# Changing a minibinder against a Hydrocarboniphaga protein

The target is a putative polyhydroxyalkanoic acid system protein from Hydrocarboniphaga.

Target sequence: MADIEVVRAHGRSVAEARQIVDGLIGKLAKEFDLKHAWDGDTLKFERSGLSGQMAITAQDVKISAKLGMLLKPMKGRIEKEILGMLDRKLA

Starting binder: SEEERRAGERLVAAADRIFAEADGDVPLAKRRFRPLIARAARQKKVSVTPQQVSDAFDFMLAFWQHLNQ

The predicted pose of the binder on its target:
Amino acid sequence: MADIEVVRAHGRSVAEARQIVDGLIGKLAKEFDLKHAWDGDTLKFERSGLSGQMAITAQDVKISAKLGMLLKPMKGRIEKEILGMLDRKLA
Amino acid sequence: SEEERRAGERLVAAADRIFAEADGDVPLAKRRFRPLIARAARQKKVSVTPQQVSDAFDFMLAFWQHLNQ
Repeated sequence: MADIEVVRAHGRSVAEARQIVDGLIGKLAKEFDLKHAWDGDTLKFERSGLSGQMAITAQDVKISAKLGMLLKPMKGRIEKEILGMLDRKLA
Repeated sequence: SEEERRAGERLVAAADRIFAEADGDVPLAKRRFRPLIARAARQKKVSVTPQQVSDAFDFMLAFWQHLNQ
């Protein structure tokens, strides 16, 4: 069961949404030391205490993440920032 | 476990105080956090390891830096 589940309409083509997600993960991976890889139109990411994915559909970007126990109190803060980043990038 | 849950809550609260006091001084924040890692090493009864505490702090520091860009 995921700790964070977020869905946002992207209003673009799948290819364009994929490029946006790819740019976002490139920045975040450097900041948070994330391993990441594409599996089809789903980007998977992980590090100690945090793992998840960003799945691109024809209409949406769907993000889910699991938090290690020490980071669970950060859930709301992390969710808020994910939403903010998506809203800014998809605007 | 309840023990891990409480440890997480304490860790986040401590990090919030450390980041506020350090005011962008990353070396100071890391120095202030070091006793918490040492405390985890001494607490053999808890399931939380010093490495887990260190990794969580690294995430919280990165998150704080991310928000301040």

Every structure and every verdict on binding here is a prediction from modelling, not a measurement.

## Candidate 1

Q: The starting binder is the first parent. What does changing Asp16 to Glu in its first helix do?

A: It is predicted to weaken binding, so the parent stays. Either acid forms a salt bridge with target Arg77, but the binder's distant Gln69 loses its hydrogen bond to target Glu31. Accommodating the longer side chain may shift how the binder sits.

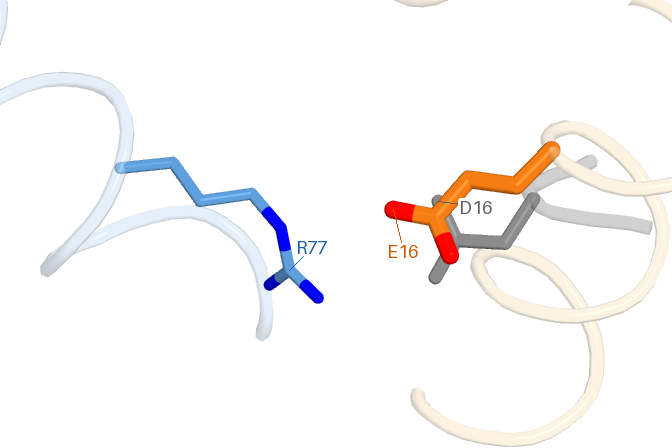
Asp16 to Glu beside target Arg77, with the old side chain in gray, the new one in orange and the target residue in blue. Throughout, dashed lines are the polar contacts of just the one model drawn; only those that persist from model to model count as bonds in the text.

## Candidate 2

Q: How does the binder fare with Ser1 to Val, Leu67 to His and Gln69 to Trp, near its two ends?

A: It is expected to be a much weaker binder and is dropped. Val1 loses a faint contact with target Met69, His67 hydrogen-bonds to target Glu81 where leucine rested against it, and Trp69 gives up the hydrogen bond to target Glu31. That lost bond may matter, though the three effects cannot be separated.

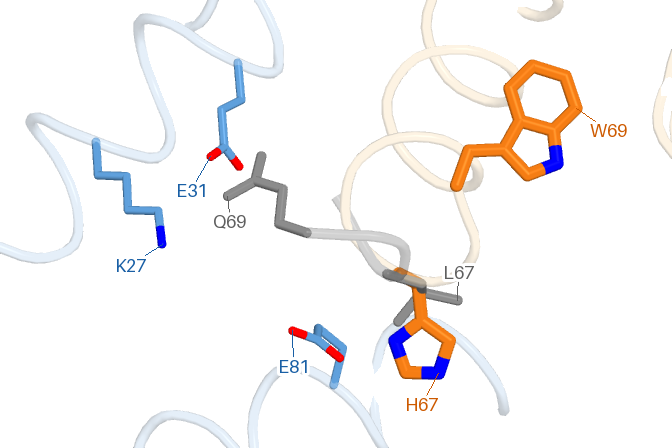
Leu67 to His and Gln69 to Trp, with target Lys27, Glu31 and Glu81.

## Candidate 3

Q: What follows from Gln52 to Met in the binder's third helix?

A: Predicted binding is about the same, and the parent stays. Glutamine only grazes target Leu70, whereas methionine settles against it. The two nonpolar side chains suit each other, but the added contact apparently counts for little.

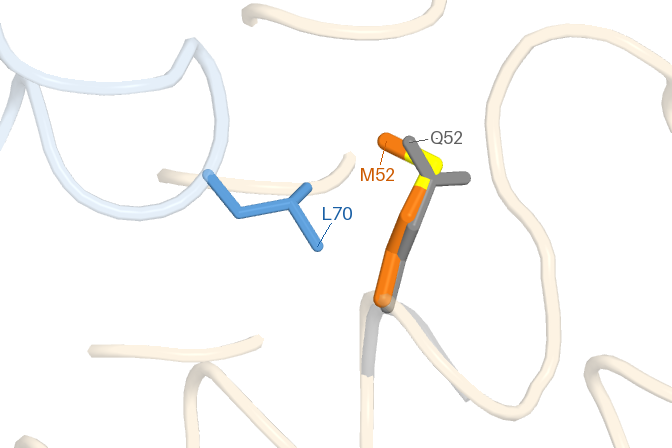
Gln52 to Met beside target Leu70.

## Candidate 4

Q: What is the effect of Ser1 to Gln at the binder's amino terminus?

A: Binding is expected to be essentially unchanged, so the change is not kept. Both residues just brush target Met69, and a chain end is probably too mobile to gain much from a longer polar side chain.

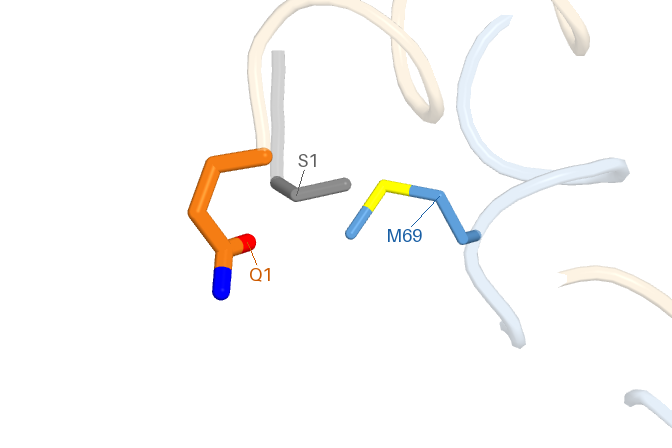
Ser1 to Gln near target Met69.

## Candidate 5

Q: What happens with Ala15 to Thr in the binder's first helix?

A: This is predicted to strengthen binding, and the candidate becomes the parent. Neither residue makes a lasting contact with the target, but contacts move elsewhere. Binder Val12, Val46 and Met60 gain contacts with target Arg77, Met69 and Leu71, respectively, while binder Glu4 leaves target Met69 and binder Leu11 leaves target Leu70. The larger, branched threonine may act indirectly, by adjusting how the helices sit.

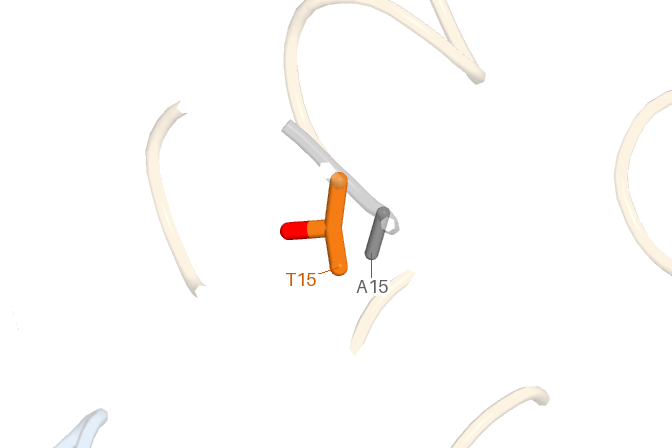
Ala15 to Thr, with no target residue close enough to draw.

## Candidate 6

Q: With Thr15 in place, how does Val12 to Gln in the same binder helix compare?

A: The candidate is expected to be a weaker binder, and valine stays. Val12 nestles against target Pro73, Met74 and Arg77. Glutamine keeps the last two contacts and hydrogen-bonds to the proline's backbone, while binder Phe59 gains contact with target Met74. The new bond may not repay the cost of moving a polar amide out of water into a largely nonpolar spot.

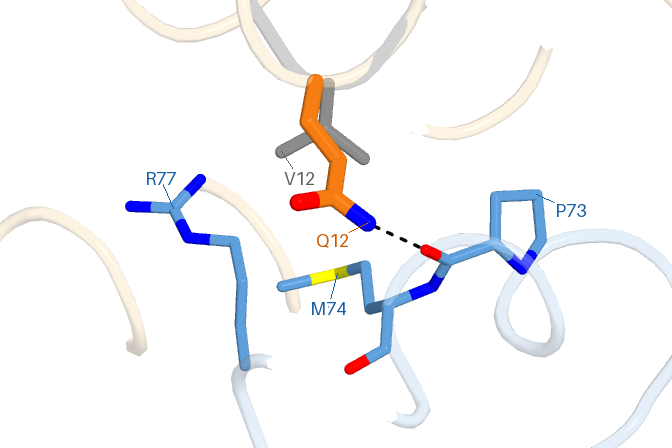
Val12 to Gln, with target Pro73, Met74 and Arg77.

## Candidate 7

Q: The binder's third helix takes Ala56 to Met, Phe63 to Ser and His66 to Gly. What results?

A: The changes are predicted to weaken binding greatly and are discarded. In the parent, Ala56 touches target Leu70, and Phe63 lies among target Phe32, Met74, Arg77, Ile78 and Glu81. Binder His66 hydrogen-bonds to target Glu31 and Glu81. The candidate cannot be placed reliably on the target, so its contacts are unknown. Losing both rings, crowding position 56 and loosening the helix with glycine are all plausible causes.

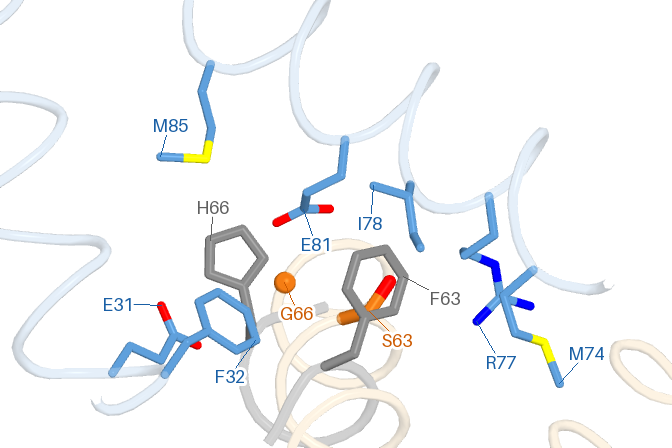
Phe63 to Ser and His66 to Gly, with target residues including Glu31, Phe32, Met74, Ile78 and Glu81.

## Candidate 8

Q: What does the binder's Gln52 to Met change do now that the parent carries Thr15?

A: It again leaves predicted binding about level and is not adopted. Methionine only skims target Met69 and Leu70, probably burying too little surface to matter.

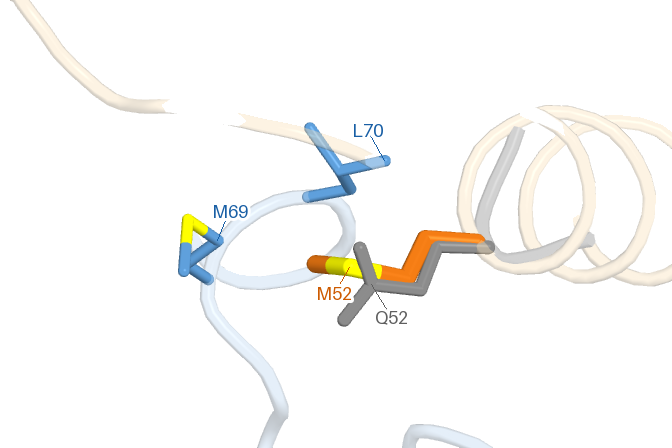
Gln52 to Met near target Met69 and Leu70.

## Candidate 9

Q: How do Asp55 to Asn, His66 to Arg and Leu67 to Ser play out along the binder's third helix?

A: The candidate is expected to bind about as well as the parent, which stays. Like aspartate, Asn55 hydrogen-bonds to target Ser48 and makes a backbone hydrogen bond with target Arg47, so the charge seems dispensable. Arg66 forms salt bridges with target Glu31 and Glu81 but approaches the like charge of target Arg88. Ser67 loses leucine's contact with target Glu81. Gains and losses may cancel.

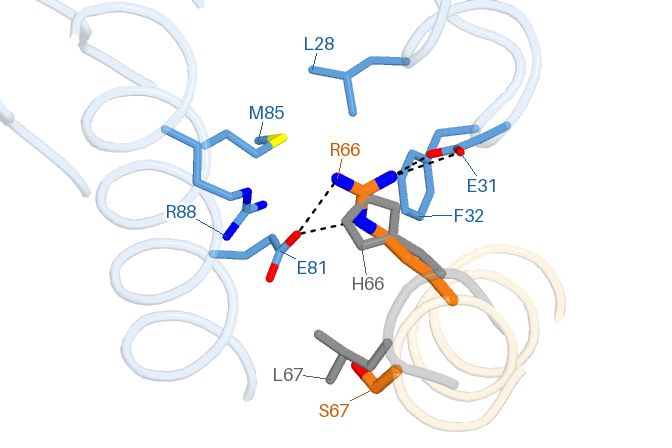
His66 to Arg and Leu67 to Ser, with target residues including Glu31, Phe32, Glu81 and Arg88.

## Candidate 10

Q: What comes of Ala20 to Glu in the binder's first helix?

A: Predicted binding hardly moves, and alanine stays. Neither side chain holds a contact with the target, so the added charge presumably sits in water.

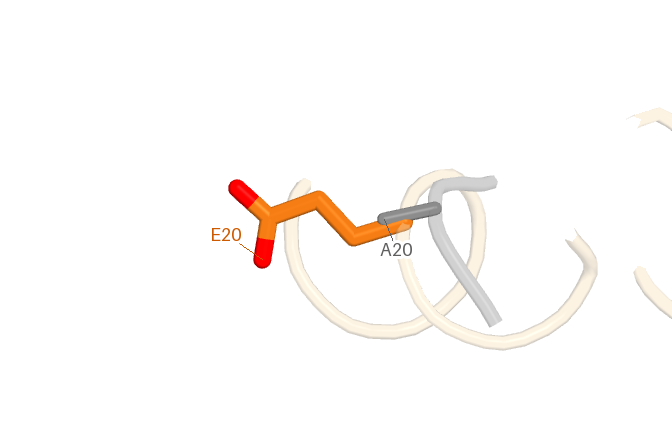
Ala20 to Glu, with no target residue near enough to show.

## Candidate 11

Q: What do Ala56 to Thr, Phe59 to His and Leu67 to Met do in the binder's third helix?

A: They are predicted to weaken binding sharply, so the parent stays. Thr56 and Met67 preserve contacts with target Leu70 and Glu81, respectively. His59 still meets target Arg47, Leu50 and Leu71 but loses phenylalanine's contacts with target Phe32 and Ile78. Binder Val46 and Met60 also part from target Met69 and Leu71. A smaller, polar ring probably suits this greasy patch poorly, although that change is not tested alone.

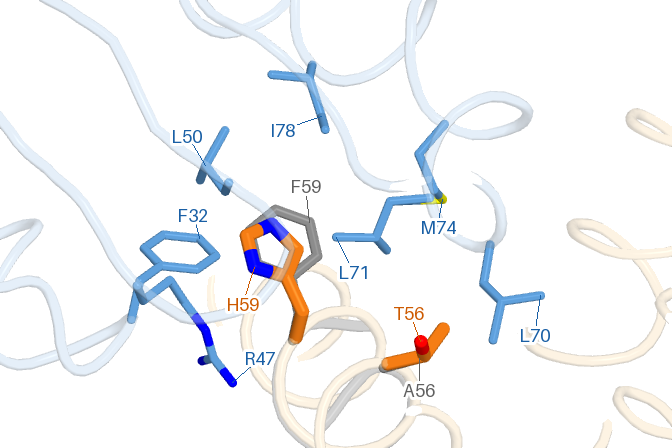
Phe59 to His and Ala56 to Thr, with target residues including Phe32, Leu70, Leu71 and Ile78.

## Candidate 12

Q: How does a binder with Leu11 to Pro, Gln52 to Glu and Phe59 to Met compare with the parent?

A: It is expected to be a weaker binder and is set aside. Pro11 loses leucine's contact with target Pro73 and may distort the first helix. Glu52 remains at the fringe of target Leu70. Met59 keeps target Phe32, Arg47 and Leu71 but misses Leu50 and Ile78, suggesting that a flexible chain fills the space less well than a ring. Any of the three could contribute.

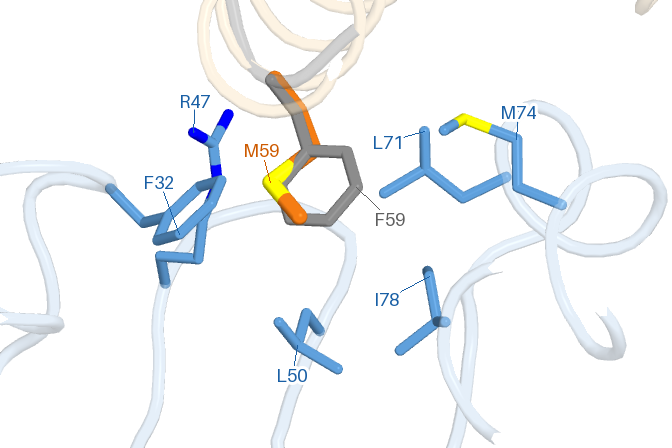
Phe59 to Met, with target residues including Phe32, Leu50, Leu71 and Ile78.

## Candidate 13

Q: Each binder helix takes one change: Ala14 to Ser, Arg42 to Lys and Gln52 to Met. What is the outcome?

A: No real difference in binding is predicted, and the parent is retained. Positions 14 and 42 have no stable target contact before or after, and Met52, like glutamine, only brushes target Leu70.

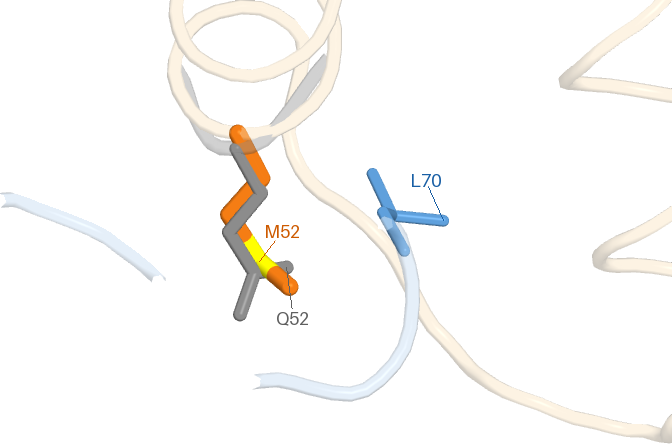
Gln52 to Met next to target Leu70.

## Candidate 14

Q: What about Gln52 to Phe in the binder's third helix?

A: This change is predicted to weaken binding and is not kept. The ring makes only glancing contact with target Leu70, just as glutamine does, so the contacts do not explain the result.

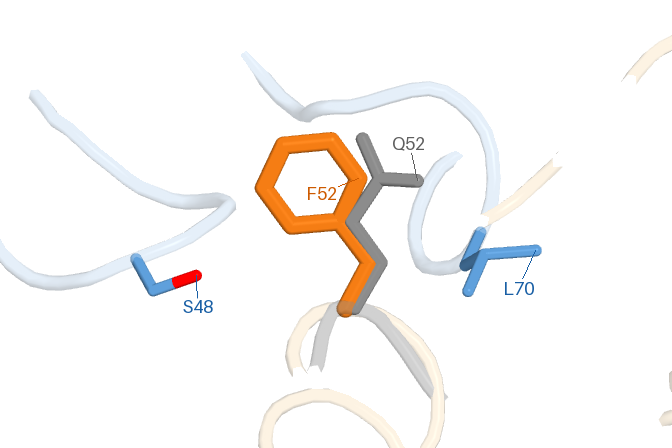
Gln52 to Phe, with target Ser48 and Leu70.

## Candidate 15

Q: What happens when the binder combines Asp16 to Phe, Gln52 to Met and Met60 to Tyr?

A: It is expected to be a stronger binder and becomes the parent, with all three changes. Phe16 trades the salt bridge to target Arg77 for packing against that residue and target Met74. Tyr60, in the third helix, keeps methionine's contacts with target Leu71 and Met74 and adds a hydrogen bond to the backbone of target Leu70. Met52 scarcely reaches that same Leu70.

Elsewhere, binder Phe59 exchanges target Leu50 for Met74, binder Gln69 gains a hydrogen bond to target Lys27, and binder Leu67 leaves target Glu81. Since Met52 alone makes little difference, the gain probably comes from one or both new rings.

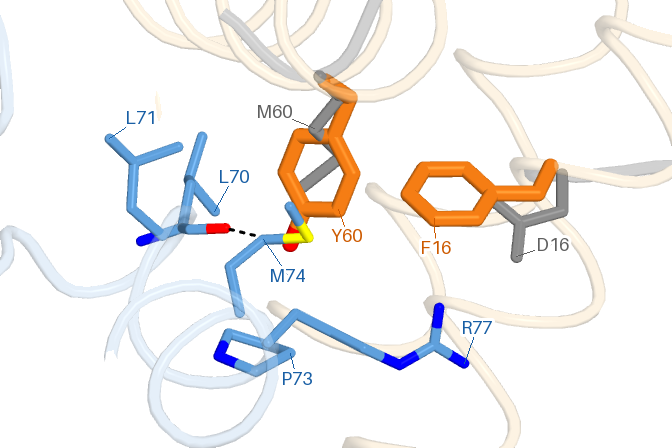
Met60 to Tyr and Asp16 to Phe, with target Leu70, Leu71, Pro73, Met74 and Arg77.

## Candidate 16

Q: How does this parent respond to Ala41 to Pro, Phe59 to Leu and Phe63 to Tyr?

A: The result is expected to be a far weaker binder and is discarded. Pro41 loses a marginal contact with target Leu70 and may bend the second helix. Leu59 and Tyr63 both lose target Phe32 and Ile78, and Tyr63 also loses target Glu81. Binder Arg42 picks up target Met69, but binder Gln69 lets go of target Lys27. Poorer packing around target Phe32 is a likely cause, though no single change can be blamed.

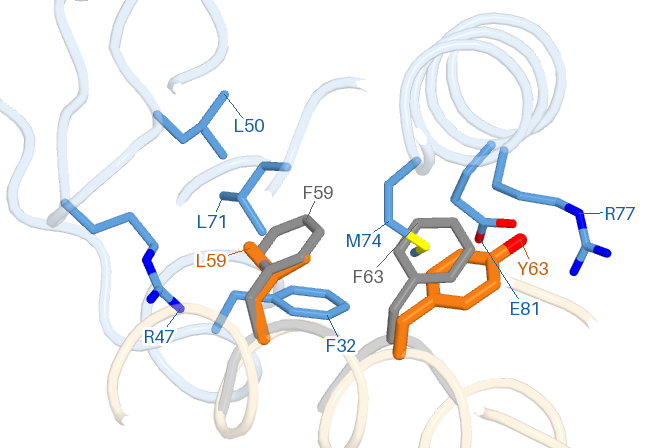
Phe59 to Leu and Phe63 to Tyr, with target residues including Phe32, Leu71, Met74 and Glu81.

## Candidate 17

Q: What follows from Phe16 to Leu, Val53 to Lys and Phe59 to Tyr in the binder?

A: Together they are predicted to weaken binding greatly, and the parent stays. Leu16 keeps target Arg77 but loses Met74, while Lys53, like valine, only grazes target Leu70. Tyr59 retains phenylalanine's partners and adds target Leu50, yet binder Tyr60 loses target Leu71. A hydroxyl buried among nonpolar residues, thinner packing at 16 or the new charge at 53 could each be costly.

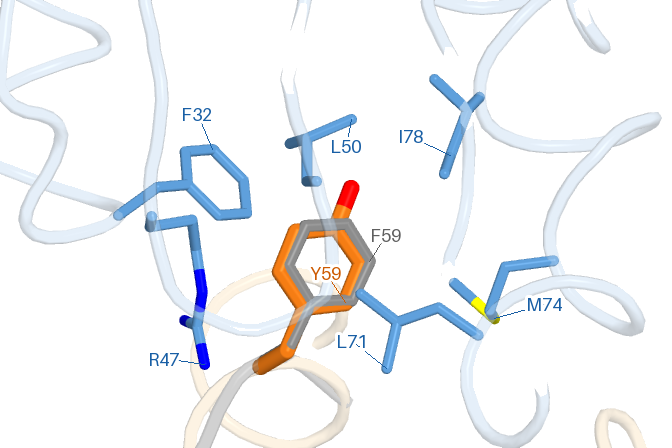
Phe59 to Tyr, with target Phe32, Arg47, Leu50, Leu71, Met74 and Ile78.

## What the target wants from a binder

The best design is candidate 15, which carries Ala15 to Thr, Asp16 to Phe, Gln52 to Met and Met60 to Tyr. It is expected to be a much stronger binder than the starting design, and its interface is modelled with confidence.

Final binder: SEEERRAGERLVAATFRIFAEADGDVPLAKRRFRPLIARAARQKKVSVTPQMVSDAFDFYLAFWQHLNQ

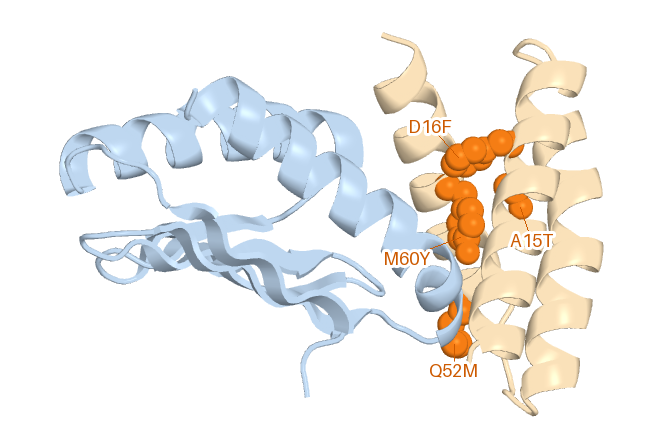
The final complex, with the target in pale blue, the binder in pale orange and the side chains that differ from the start as orange spheres.

The predictions favor an aromatic face on the binder's third helix, covering target Phe32, Leu71, Met74 and Ile78. Binder Phe59 and Phe63 form its centre, and Tyr60 combines packing with a hydrogen bond to the target's backbone. On the first helix, they favor nonpolar Val12 and, in company with Tyr60, Phe16, both against target Met74 and Arg77. Binder Thr15 appears to help indirectly. Binder Ile37, Val46, Val48 and Ala56 extend the nonpolar cover to target Met69 and Leu70.

Around this core, the favored design places hydrogen-bonding side chains: Asp55 for target Ser48, His66 for target Glu31 and Glu81, and Gln69 for target Lys27 and Glu31. Asn55 and Arg66 are tolerated in a binder that also carries Ser67.

The predictions argue against glutamine at binder position 12, glutamate at 16 and phenylalanine at 52. They also disfavor every candidate that replaces Phe59 or Phe63, or puts proline or glycine into a helix, although those changes are only ever seen alongside others.